Client: A phenylalanine sits among charged side chains on a helical face of my target, a hemerythrin domain-containing protein from Paracoccaceae. I have a 67-residue minibinder to consider against it.

The target sequence is: MTQSDDDPLALATRSGLPDALRVLVKELPRAGWESDPGFKGIASFWMERHLLFRQIMDTLAEETELRLDAKISAEKLGARVSRFGGMLIETLHEHHSIEDSIYFPKMRLLEPRLLRGFDMLDKDHHALDDWLDRFSVAARVVVEDPTRDSTWAFHAEIERLAPLLERHLTDEEDLIVPVVLKTGLK

The starting binder is: MSKRTEKEIKRAKKYAKIFRKFAKENGYDPDILRRLIRQVVYNLVTTLALKNDNFDNFSFIFFIFFR

Consultant: Every structure and outcome here is computed, and none has experimental confirmation. Each variant is compared with the parent sequence, meaning the best design so far.

Client: Is the Y28H variant worse at binding the target than the starting design?

Consultant: No, it is predicted to be far better, and it becomes the parent sequence. The starting binder cannot be placed reliably on the target, so there are no old contacts to compare. The new histidine lies in a binder loop and makes no consistent contact, which leaves the gain unexplained.

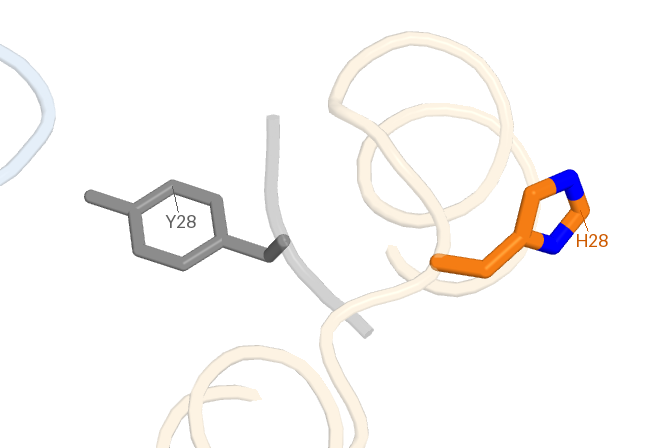
Y28H, with the old binder overlaid on the new pose, the old side chain gray and the new orange; target residues, blue in close-ups, are too distant to appear. In every panel, a dashed line is a polar contact in that particular model; a bond that most other predictions lack is treated as absent in the text.

Client: Does T46F compromise recognition of the target?

Consultant: Yes, predicted recognition suffers greatly. In the binder's second helix, T46 rests against target L52, I56 and M87. Phenylalanine keeps these and reaches T91, but binder F22 loses target I102, and binder L50 loses target Q55. The patch is hydrophobic, yet the ring may be too bulky for the helix to sit properly.

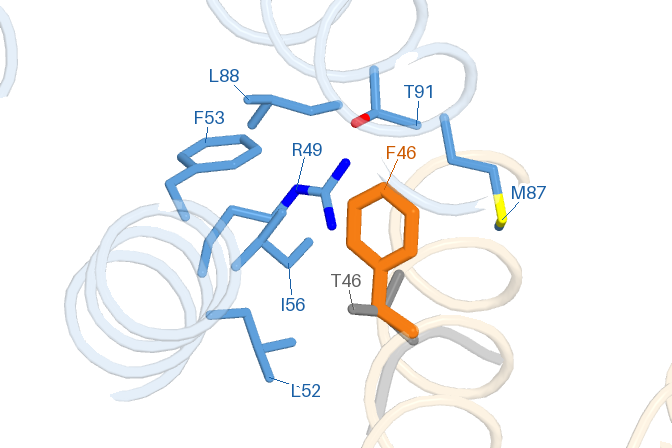
T46F among target residues including L52, I56, M87 and T91.

Client: Say we put N43S into the binder. Gain, loss, or no real change?

Consultant: No real change in predicted binding, so the parent sequence stays. N43, in the second helix, touches target F45, R49 and L52 and hydrogen-bonds to R49. Serine retains the F45 contact and the hydrogen bond, suggesting that the other packing adds little.

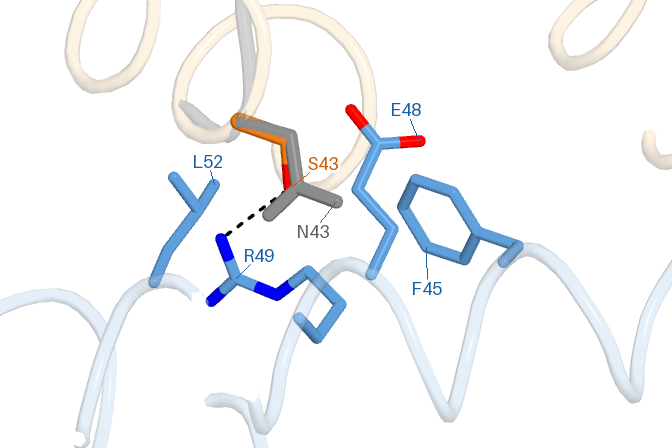
N43S beside target F45, E48, R49 and L52.

Client: Can you tell me whether D53A damages the interface?

Consultant: Yes, binding is expected to suffer badly. The binder's loop residue D53 forms salt bridges with target K76 and R80 and a backbone hydrogen bond with R83. Alanine holds none of them, and the first helix's contacts rearrange too. The aspartate probably secures the loop against this basic patch.

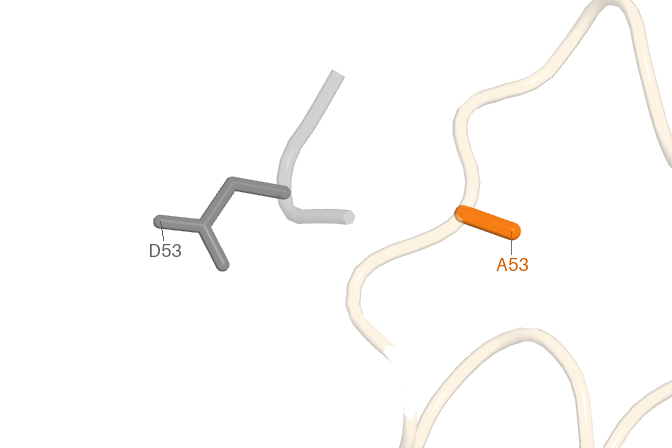
D53A, with the old binder overlaid on the new pose and no target residue near enough to draw.

Client: Does N54W weaken or strengthen the binder's grip?

Consultant: It weakens the modelled grip sharply. Binder N54 only grazes target R83, and tryptophan finds no lasting partner. Binder F55 also loses its backbone hydrogen bond to R83, and binder F22 parts from target K106. The large ring may disturb the loop's shape.

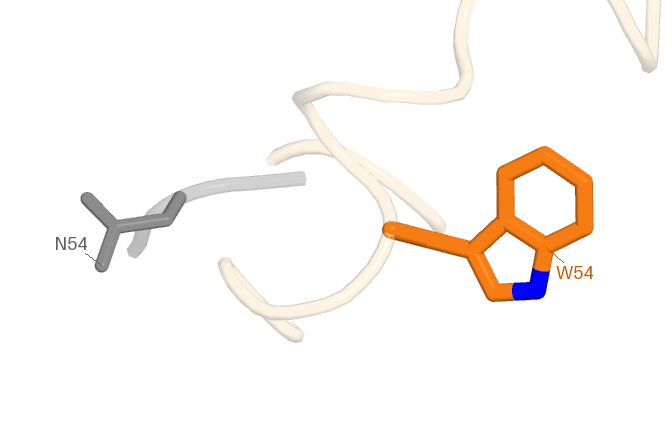
N54W, with the old binder overlaid on the new pose and no target residue within drawing range.

Client: Is the Q39E variant worse at binding than the parent sequence?

Consultant: No, it is predicted to be better. Q39, in the second helix, lies against target F45, R49 and I98 and hydrogen-bonds to R49. Glutamate, similar in size but charged, makes a salt bridge with R49 and a hydrogen bond with target H95, which plausibly explains the gain. Binder F19 and F22 also pick up target I42, although some contacts go, including binder N43's hydrogen bond to R49. The parent sequence is now Y28H/Q39E.

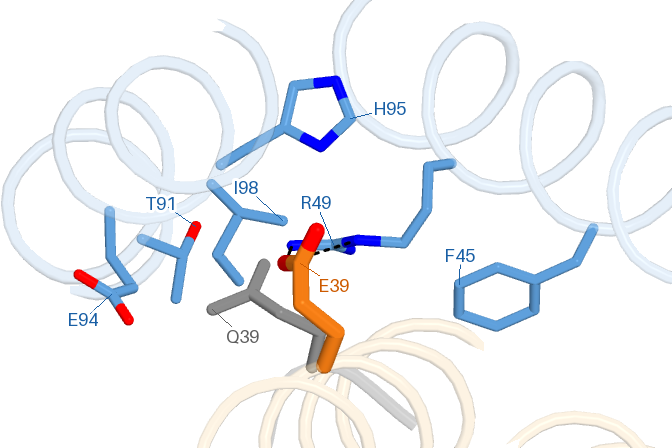
Q39E among target residues including F45, R49, H95 and I98.

Client: Does N43A compromise recognition?

Consultant: No, predicted recognition is essentially unaffected, and the substitution is not kept. Binder N43 now hydrogen-bonds to target E48 while touching F45, R49 and L52. Alanine keeps only F45. Taken with the serine result, this suggests the amide is dispensable.

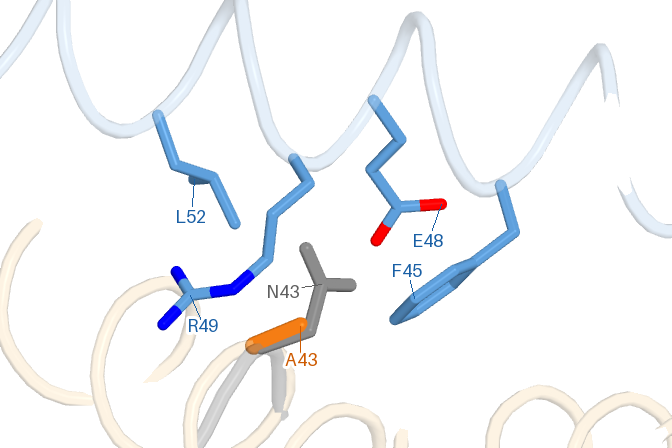
N43A beside target F45, E48, R49 and L52.

Client: Suppose we introduce F55W. Gain, loss, or no real change?

Consultant: A large predicted loss. In the binder's loop, F55 makes a backbone hydrogen bond with target R83, whereas tryptophan merely leans against that arginine. The bond also disappears with N54W, so the loop geometry that supports it may matter.

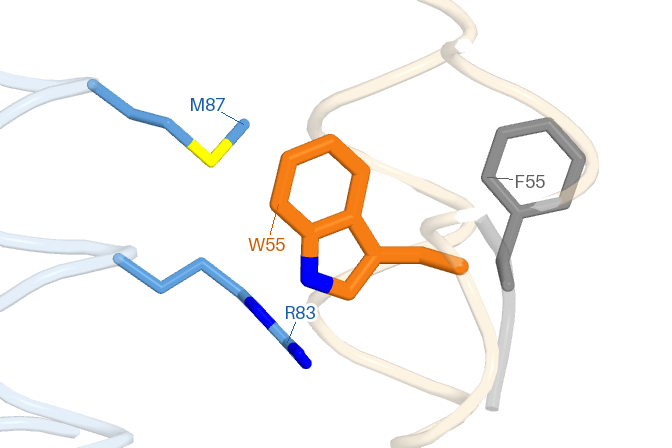
F55W beside target R83 and M87.

Client: Would R11K damage the interface?

Consultant: No, binding is expected to hold, with no gain to carry forward. From the binder's first helix, either side chain forms a salt bridge with target E48, so either positive group seems to serve.

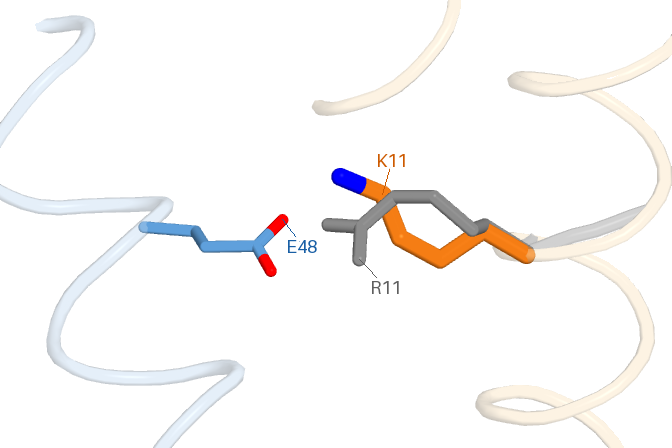
R11K beside target E48.

Client: Does R35A weaken or strengthen the grip?

Consultant: It greatly weakens the predicted grip. R35, in the second helix, makes a salt bridge with target E94, hydrogen-bonds to S97 and lies against I98. Alanine instead touches target I102 and Y103 as the binder shifts, and binder R11 and Y15 lose contacts around target S44, F45 and E48. The long, charged arginine probably helps fix the whole pose.

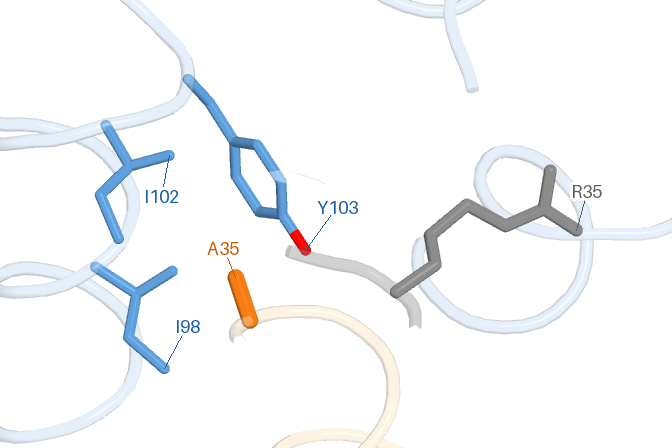
R35A, with the old binder overlaid on the new pose, near target I98, I102 and Y103.

Client: Is the Y42S variant a worse binder than the parent sequence?

Consultant: No, it is computed to be about equivalent, and the parent sequence stands. Y42, in the second helix, hydrogen-bonds to target E90 and touches T91. Serine bonds to target R49 instead, which may compensate, or the original contacts may be worth little.

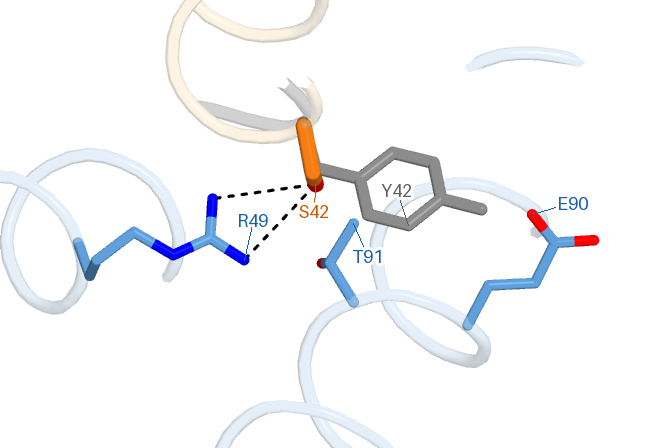
Y42S beside target R49, E90 and T91.

Client: Does F19M compromise recognition?

Consultant: No, modelled recognition is about the same, so F19 stays. This first-helix ring contacts target I42 and F45. Methionine keeps only F45, and binder Y15 loses its hydrogen bond to target S44. A flexible hydrophobic side chain appears sufficient.

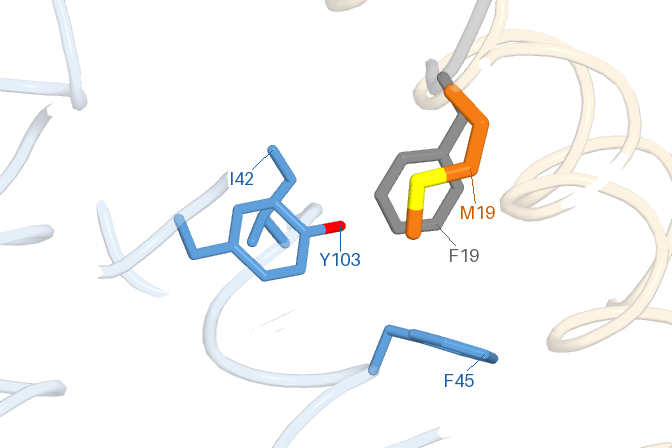
F19M beside target I42, F45 and Y103.

Client: Say we make D56G. Gain, loss, or no real change?

Consultant: No real change is predicted, and it is not adopted. Neither residue at this binder loop position steadily engages the target. Binder D53 loses its salt bridge with target R80, suggesting that this bridge alone does not account for D53's importance.

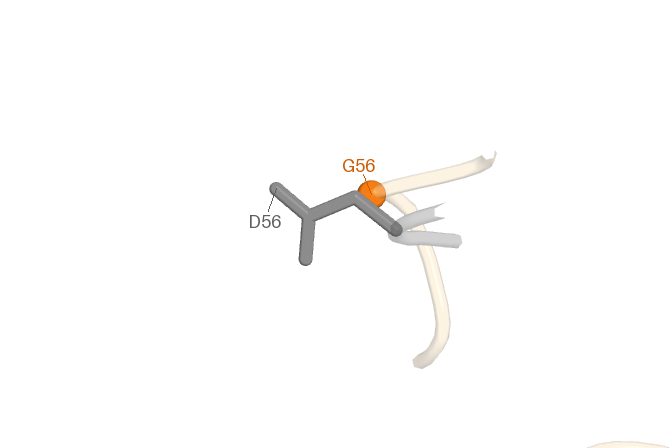
D56G, with no target residue close enough to show.

Client: Can you tell me whether T46Y damages the interface?

Consultant: Yes, binding is expected to suffer. Of the threonine's target partners, L52, I56 and M87, tyrosine retains only M87. Both aromatic substitutions fare worse than their parent sequences, which points to limited room here.

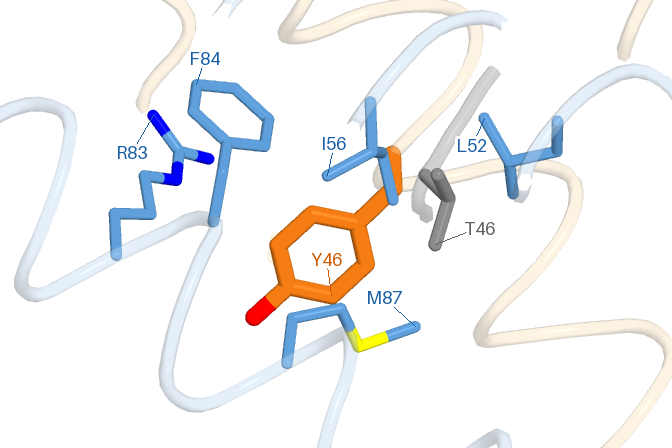
T46Y among target L52, I56, R83, F84 and M87.

Client: Does Y42L weaken or strengthen the grip?

Consultant: Neither, the predicted grip is essentially unchanged, and binder Y42 stays. Leucine preserves the contact with target T91 but cannot hydrogen-bond to E90. Serine gives up that bond too, so it looks optional.

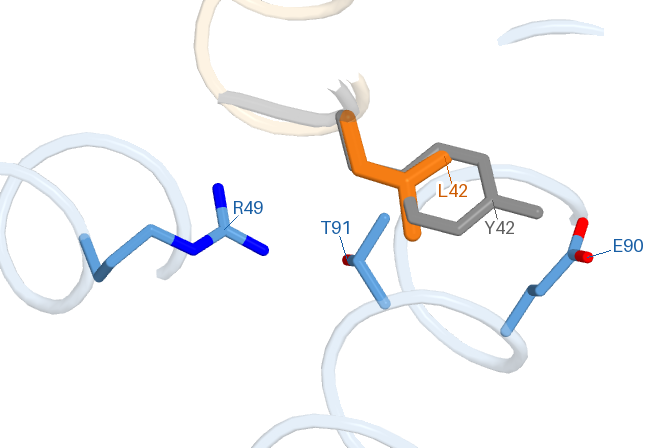
Y42L beside target R49, E90 and T91.

Client: Which design comes out best overall?

Consultant: Y28H/Q39E, which is predicted to bind far better than the start and has a confidently modelled interface.

Its sequence is: MSKRTEKEIKRAKKYAKIFRKFAKENGHDPDILRRLIREVVYNLVTTLALKNDNFDNFSFIFFIFFR

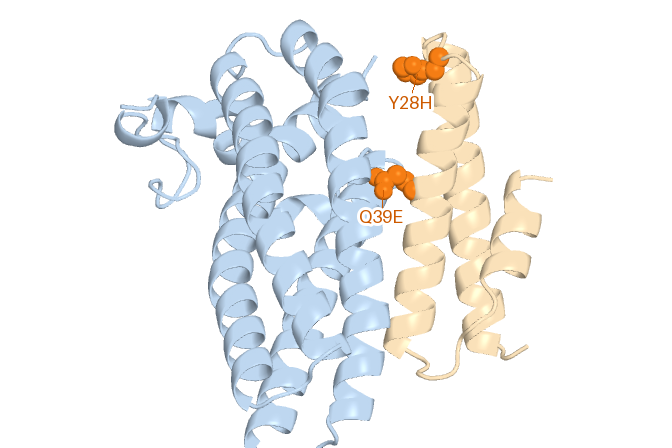
The final complex, with the target pale blue, the binder pale orange and the Y28H/Q39E side chains as orange spheres.

Client: What does this target want from a binder?

Consultant: The predictions favor complementary charges along the binder's second helix: glutamate at 39 for target R49 and H95, and arginine at 35 for target E94 and S97. They favor a compact threonine at 46 against target L52, I56 and M87, and keeping the binder's D53, N54 and F55 near target R83. Histidine is preferred to tyrosine at 28, for reasons the contacts do not reveal.

Target F45 gathers binder Y15, F19, E39, V40 and N43 around it, though Y15 and V40 are untested. The binder has latitude for lysine at 11, methionine at 19, serine or leucine at 42, serine or alanine at 43, and glycine at 56, each taken singly. The predictions argue against aromatic rings at 46, tryptophan at 54 or 55, and trimming R35 or D53 to alanine.